# Mutating a nanobody against a LexA DNA-binding domain

The target is a protein from Hyphomicrobiales containing a DNA-binding domain of the LexA repressor type.

Target sequence: MTGGLTHQQADTLRFIQAFITESGGAGPSYDEIKDALGLASKSGVNRLLKALEERGRIRRLPHRARAIEIIRGV

Starting nanobody: QVQLVESGGGLVQAGGSLRLSCAASGLTSRIFRMGWFRQAPGKEREFVAAIYLSGITSYADSVKGRFTISRDNSKNTQYLQMNSLKPEDTAVYYCAAKARSPGRPYGVEDYWGQGTQVTVSS

Predicted starting complex, target first:
């Protein structure tokens, strides 16, 4: 299956990029993403992050807090 | 270091408006997010609104369409315009900021004001 990002997935990626840039390299927490997108629960956040990972747009590092990174040049 | 001072709280009738302000001082060049949380008696503190340097804003569902957050980076001040107030908005409102940690790669520090009371009477 091919396709671009849904609007919500694109908004999520855009927010993650802005947060990392403005924080000086720190990724947002799940609560920060939830609040920024106006979502009711963290399960919606996890679904969005999983979709972005599957599309090669982010990476989550298992051993570090605030460990969401943008994958560039994909 | 960073200090946050809230103002603008008070007593207002339902349907009325208030404008909260929060001025930041100290090493404010490291602040990248400002926002508001609130806490009613006997309840947990809840997110209200946030604004980032990029201009991105976000709001809790309970306040969307009624509250507007803005910031004036030249004054290191953020504002929360609260319209169409309801008794359910009664709470202590806390200014919050996130800043980069000096000397720590990828560190984020959280700063809080002392809070300002908002009371909405019916």
């Amino acid at each position: 299956m091919t396709g671009g990002l849904t609007h919500q997935q694109a908004d999520t990626l855009r927010f993650i990029q802005a947060f990392i840039t403005e924080s000086g390299g720190a990724g947002p927490s799940y609560d920060e993403i939830k609040d920024a997108l106006g979502l009711a629960s963290k399960s919606g956040v996890n679904r969005l992050l999983k979709a972005l990972e599957e599309r090669g747009r982010i990476r989550r590092l298992p051993h570090r807090a605030r460990a969401i990174e943008i994958i560039r040049g994909v | 270091q960073v200090q946050l001072v809230e103002s603008g709280g008070g007593l207002v009738q339902a349907g009325g408006s208030l404008r909260l302000s929060c001025a930041a001082s100290g090493l404010t060049s490291r602040i990248f997010r400002m926002g508001w949380f609130r806490q009613a008696p006997g309840k947990e503190r809840e997110f209200v609104a946030a604004i980032y340097l990029s201009g991105i804003t976000s709001y809790a569902d309970s306040v969307k369409g009624r509250f507007t957050i803005s910031r004036d980076n030249s004054k290191n001040t953020q504002y929360l315009q609260m319209n169409s107030l309801k008794p359910e908005d009664t709470a202590v409102y806390y200014c919050a900021a996130k800043a980069r940690s000096p000397g720590r790669p990828y560190g984020v520090e959280d700063y809080w004001g002392q809070g300002t009371q908002v009371t909405v009477s019916s």

The site combined helical residues, including aromatic F15 and F19 and acidic E22, E32 and D35, with a loop at G24 to A26 and nearby R66. Both chains are numbered sequentially, without an antibody numbering scheme. All structures were computed, and every outcome was judged from them rather than measured.

Each round mutated the best design so far. Mutated positions belong to the nanobody, and the residues they contact belong to the target.

## Round 1: R100Q/Y106W

In CDR3, R100 rested against target S23 and G24, and Y106 against G25 and A26. Replacing both brought a predicted loss. The variant could not be placed reliably on the target, and neither mutation could be blamed individually.

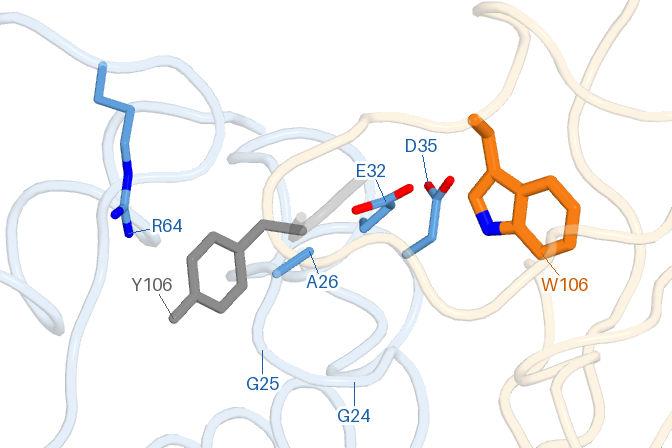
Y106W overlaid on the earlier pose near G25 and A26, with the old side chain gray, the new one orange and target residues blue. Each close-up shows one of several predicted models, with close polar atoms joined by dashes; the discussion ignores those that don't recur across predictions.

## Round 2: F32I

F32 in CDR1 lay against target F19, E22 and S23. Isoleucine produced a predicted loss and an uncertain pose. A branched side chain may cover this helical surface less well than a flat phenyl ring.

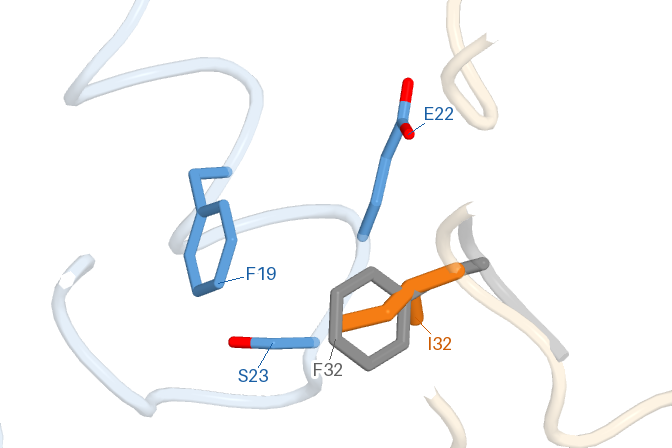
F32I overlaid on the earlier pose beside F19, E22 and S23.

## Round 3: S54D

S54 in CDR2 hydrogen-bonded to target E22 through both backbone and side chain. With aspartate came a predicted loss. No dependable pose emerged, plausibly because a hydroxyl donor had become a negative charge facing another carboxylate.

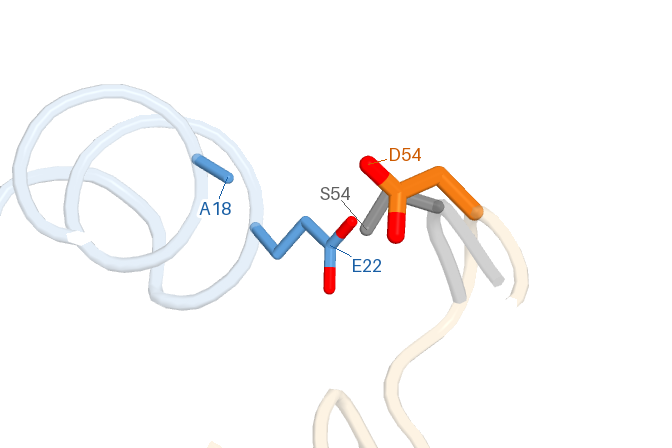
S54D overlaid on the earlier pose near A18 and E22.

## Round 4: S58K

S58 in CDR2 sat against target A36. The change to lysine was a predicted loss, leaving the binding geometry unresolved. Although acidic D35 was nearby, there may have been too little room for a long side chain.

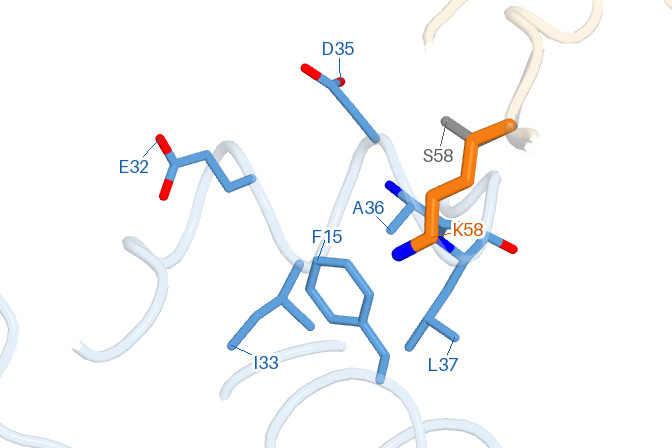
S58K overlaid on the earlier pose near F15, D35 and A36.

## Round 5: S54H

Histidine replaced the serine that hydrogen-bonded to target E22. A predicted loss followed, with no trustworthy placement. Histidine can donate a hydrogen bond, but its ring probably could not reproduce serine's short reach.

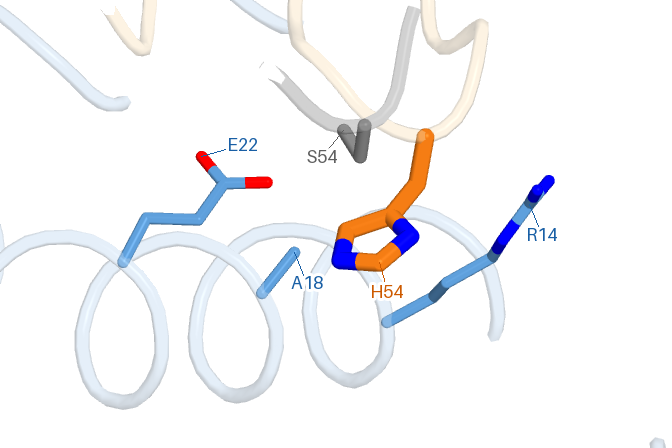
S54H with target R14, A18 and E22.

## Round 6: S54Y

Tyrosine was substituted for the same partner of E22. This too gave a predicted loss and an unsettled pose. The hydroxyl now lay much farther from the backbone, suggesting that its position mattered as much as its presence.

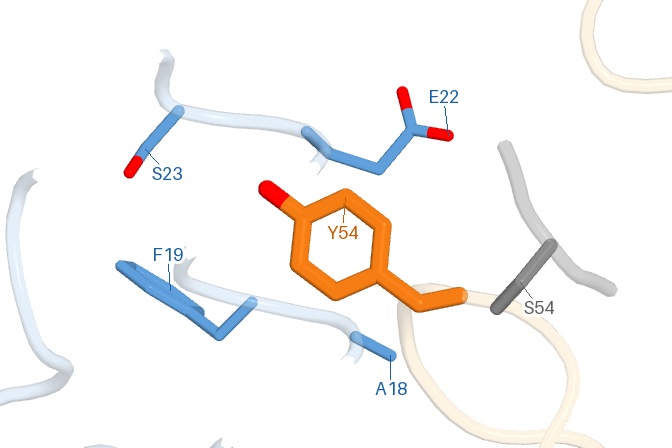
S54Y with target A18, F19, E22 and S23.

## Round 7: K98R

K98 in CDR3 formed a salt bridge with target E32 while lying close to the positive R66. Arginine preserved the charge yet registered a predicted loss. The pose was uncertain; perhaps the broader guanidinium group fitted poorly between E32 and R66.

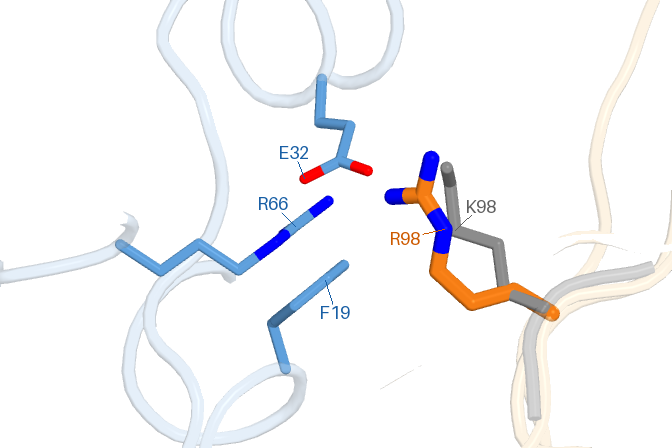
K98R overlaid on the earlier pose near F19, E32 and R66.

## Round 8: Y52D/Y59W

In CDR2, Y52 leaned on target F15 and F19, while Y59 only grazed G38. The pair led to a predicted loss, without a reliable complex. Placing a charge against two phenyl rings was a plausible cause, though the tryptophan may have contributed.

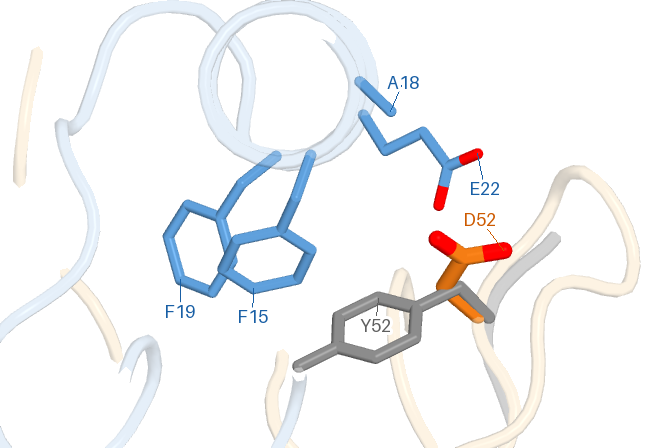
Y52D overlaid on the earlier pose near F15, A18, F19 and E22.

## Round 9: Y52N/L53V

Y52 covered target F15 and F19, and L53 touched E22 and hydrogen-bonded to it through the backbone. Changing them together meant a predicted loss. The pose remained doubtful. Asparagine may have been too polar for the aromatic patch, or valine may have disturbed the loop beside E22.

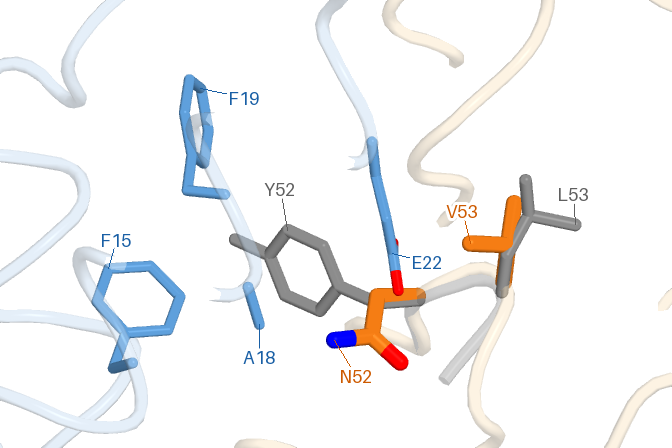
Y52N/L53V overlaid on the earlier pose near F15, F19 and E22.

## Round 10: F32Q/S54R

F32 contacted target F19, E22 and S23, and S54 hydrogen-bonded to E22. The result was a predicted loss, with no convincing arrangement of the chains. Arginine's attraction to glutamate did not rescue the pair, and both positions had already proved sensitive alone.

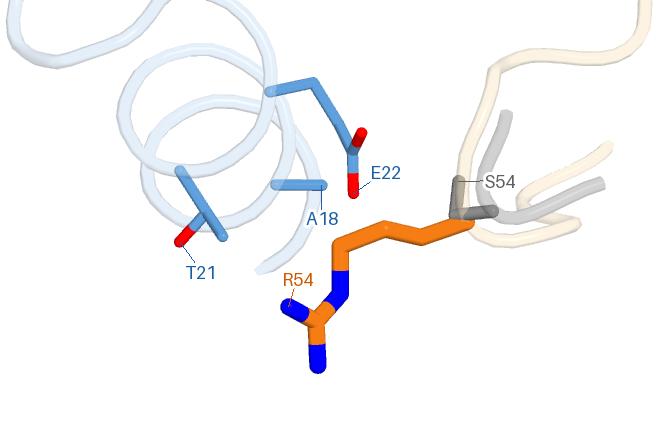
S54R with target A18, T21 and E22.

## Round 11: S58T

Threonine added a methyl group to the serine beside target A36. It yielded a predicted gain and was carried forward. T58 still rested on A36, so the contacts showed that a compact residue fitted but did not explain the improvement.

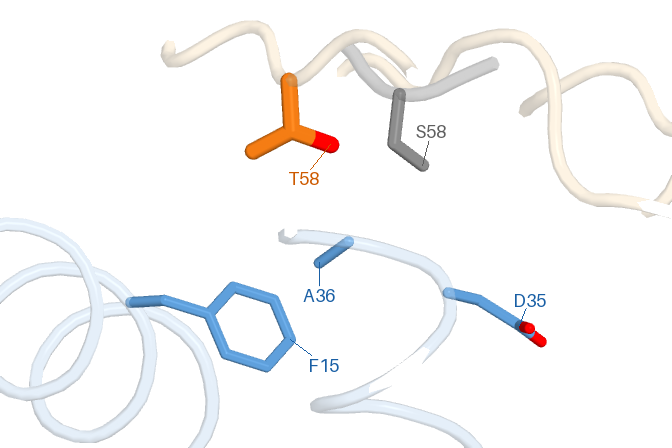
S58T with target F15, D35 and A36.

## Round 12: F32H

Histidine replaced the phenyl ring lying on target F19, E22 and S23. The predicted loss was large, and the variant had no secure pose. Together with F32I, this suggested that the position needed both a flat ring and a nonpolar surface.

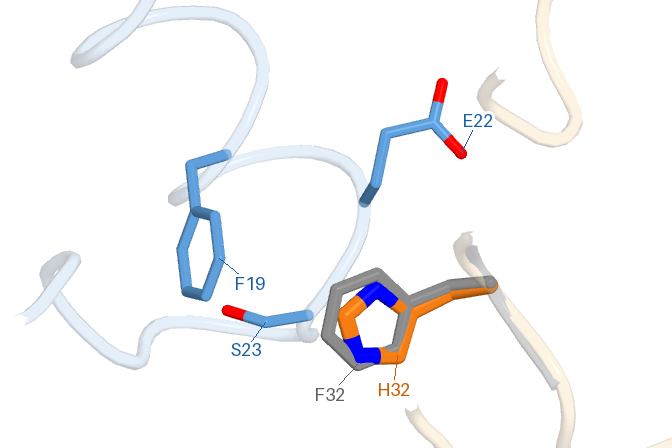
F32H overlaid on the earlier pose beside F19, E22 and S23.

## Round 13: Y52L/Y106R

In the S58T design, Y52 touched target F15, F19 and E22, and Y106 touched G25. The double mutation delivered a predicted gain and joined S58T in the best design so far.

L52 settled against F15 and A18, while R106 contacted G25 and A26 and formed a salt bridge with E69. Nanobody L53 gained packing against E22, and I56 against R14. Unlike aspartate or asparagine, leucine kept position 52 hydrophobic, which probably suited the helix. The new charge pair may also have helped, but the contributions were not separated.

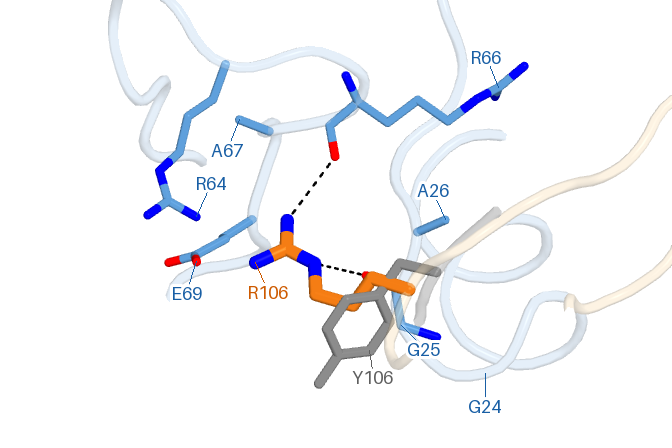
Y106R with target G25, A26, R66 and E69.

## Round 14: R106S/V108T

R106 spanned target G25, A26 and E69, and V108 in CDR3 lay against R66. These more compact or more polar replacements caused a predicted loss.

S106 hydrogen-bonded to the backbone of G25, but the E69 salt bridge disappeared. T108 merely brushed S23, A26 and R66, and nanobody K98 lost its packing against E32. Looser contact across CDR3 was a likely explanation.

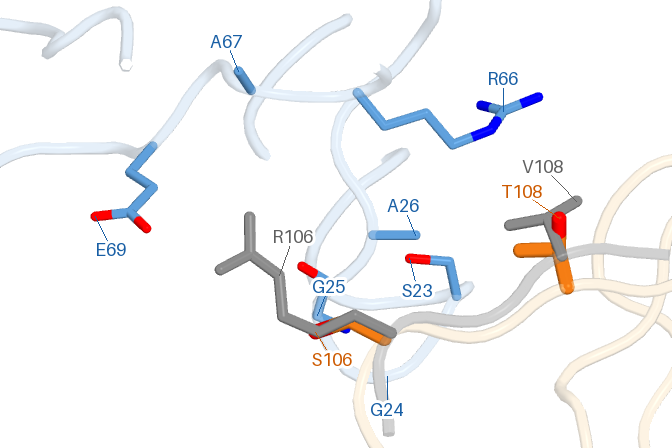
R106S/V108T with target G25, A26, R66 and E69.

## Round 15: G107S

G107 in CDR3 had no persistent contact with the target. Serine left the prediction essentially unchanged and was not retained. It skimmed A26, while nanobody R106 exchanged G25 for A67 and I56 lost contact with R14. The contacts apparently shifted without net benefit.

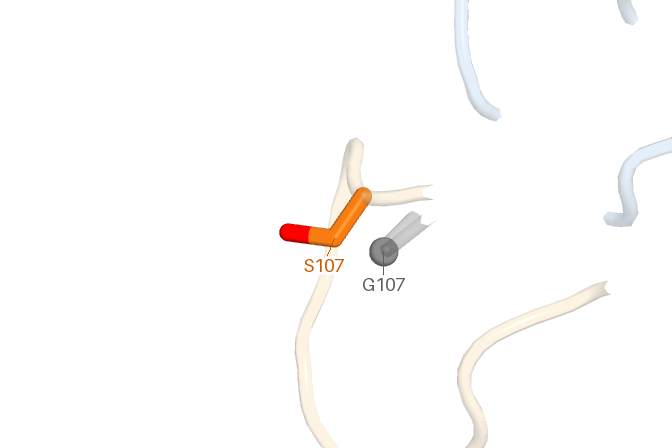
G107S, with no target residue close enough to be drawn.

## Round 16: R106D/V108I

R106 contacted target G25 and A26 and paired with E69, while V108 touched R66. The mutations brought neither a clear predicted gain nor a loss, and were not kept.

D106 formed a salt bridge with R66 instead. I108 reached F19, A26 and R66, and nanobody T58 picked up F15. The new pairing and broader hydrophobic contact may have compensated for the loss of the E69 bridge.

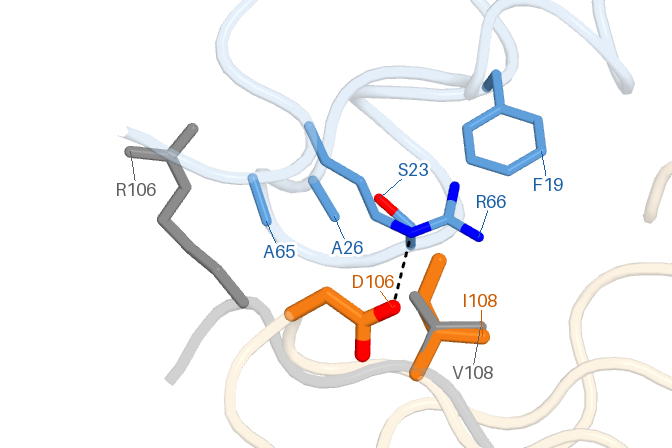
R106D/V108I near F19, A26 and R66, with the old binder overlaid on the new pose.

## Round 17: T58G

T58 rested on target A36, and glycine removed its side chain entirely. A large predicted gain resulted, and the mutation was kept.

G58 made only faint contact with D35 and A36, while nanobody L52 gained contact with E22. Extra room or backbone freedom may have let CDR2 seat better. Size alone was not the explanation, since threonine had outperformed serine.

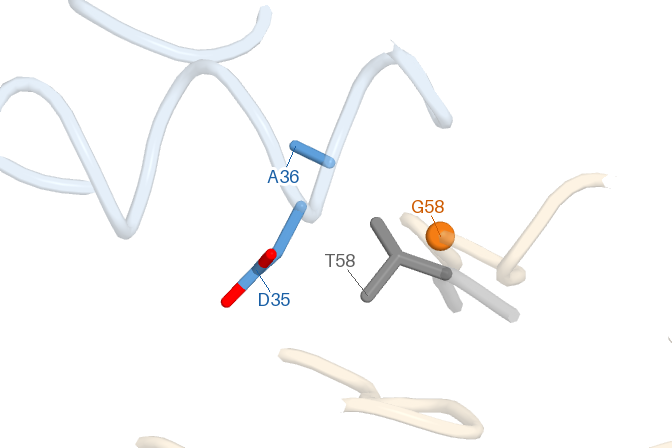
T58G with target D35 and A36.

## Round 18: R30S

R30 in CDR1 made no lasting contact with the target. The predicted outcome with serine was about level, so arginine stayed. S30 also lacked a stable partner, consistent with a position outside the interface.

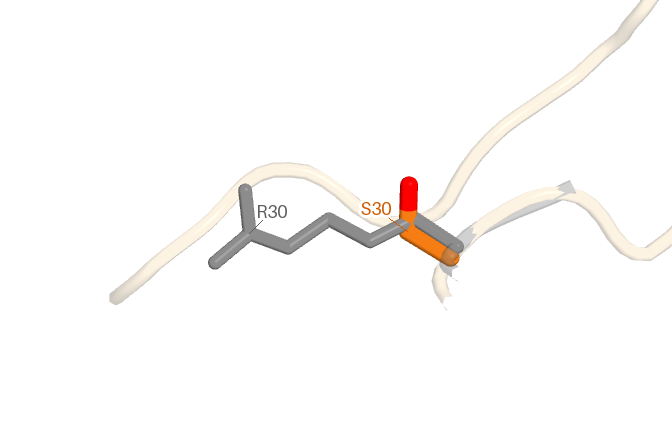
R30S, with no target residue close enough to be drawn.

## The resulting design

The best design overall came from round 17 and carried Y52L/S58G/Y106R relative to the start. It showed a large predicted gain over that start, with a confidently modelled interface.

Final nanobody: QVQLVESGGGLVQAGGSLRLSCAASGLTSRIFRMGWFRQAPGKEREFVAAILLSGITGYADSVKGRFTISRDNSKNTQYLQMNSLKPEDTAVYYCAAKARSPGRPRGVEDYWGQGTQVTVSS

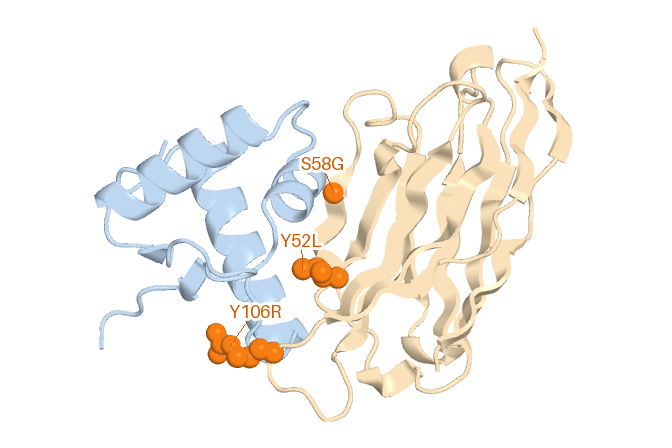
The final complex, with the target pale blue, the nanobody pale orange and side chains that differ from the start as orange spheres.

## What this target wants from a binder

The predictions favored nonpolar cover for the helix bearing target F15, A18 and F19, supplied by nanobody F32 and L52. Isoleucine and histidine were poor substitutes at 32, and polar residues at 52 appeared only in losing pairs.

Target E22 was a hydrogen-bonding hub, engaging the backbones of nanobody L53 and S54, the S54 hydroxyl and, through its own backbone, R100. The predictions favored keeping serine at 54 and avoiding acidic or bulky replacements. They also preferred lysine to arginine at 98, opposite target E32, and glycine at 58, where lysine fared badly. Nanobody F47 against D35 and I56 against R14 added contacts that were never tested by mutation.

Near target A26 and R66, the predictions allowed either R106 with V108 or D106 with I108, but disfavored S106 with T108. In the final model, R106 hydrogen-bonded to the G25 backbone and touched A26 without the E69 salt bridge, so that pairing appeared optional. A long or charged residue at 106 with a hydrophobic one at 108 was the favored combination.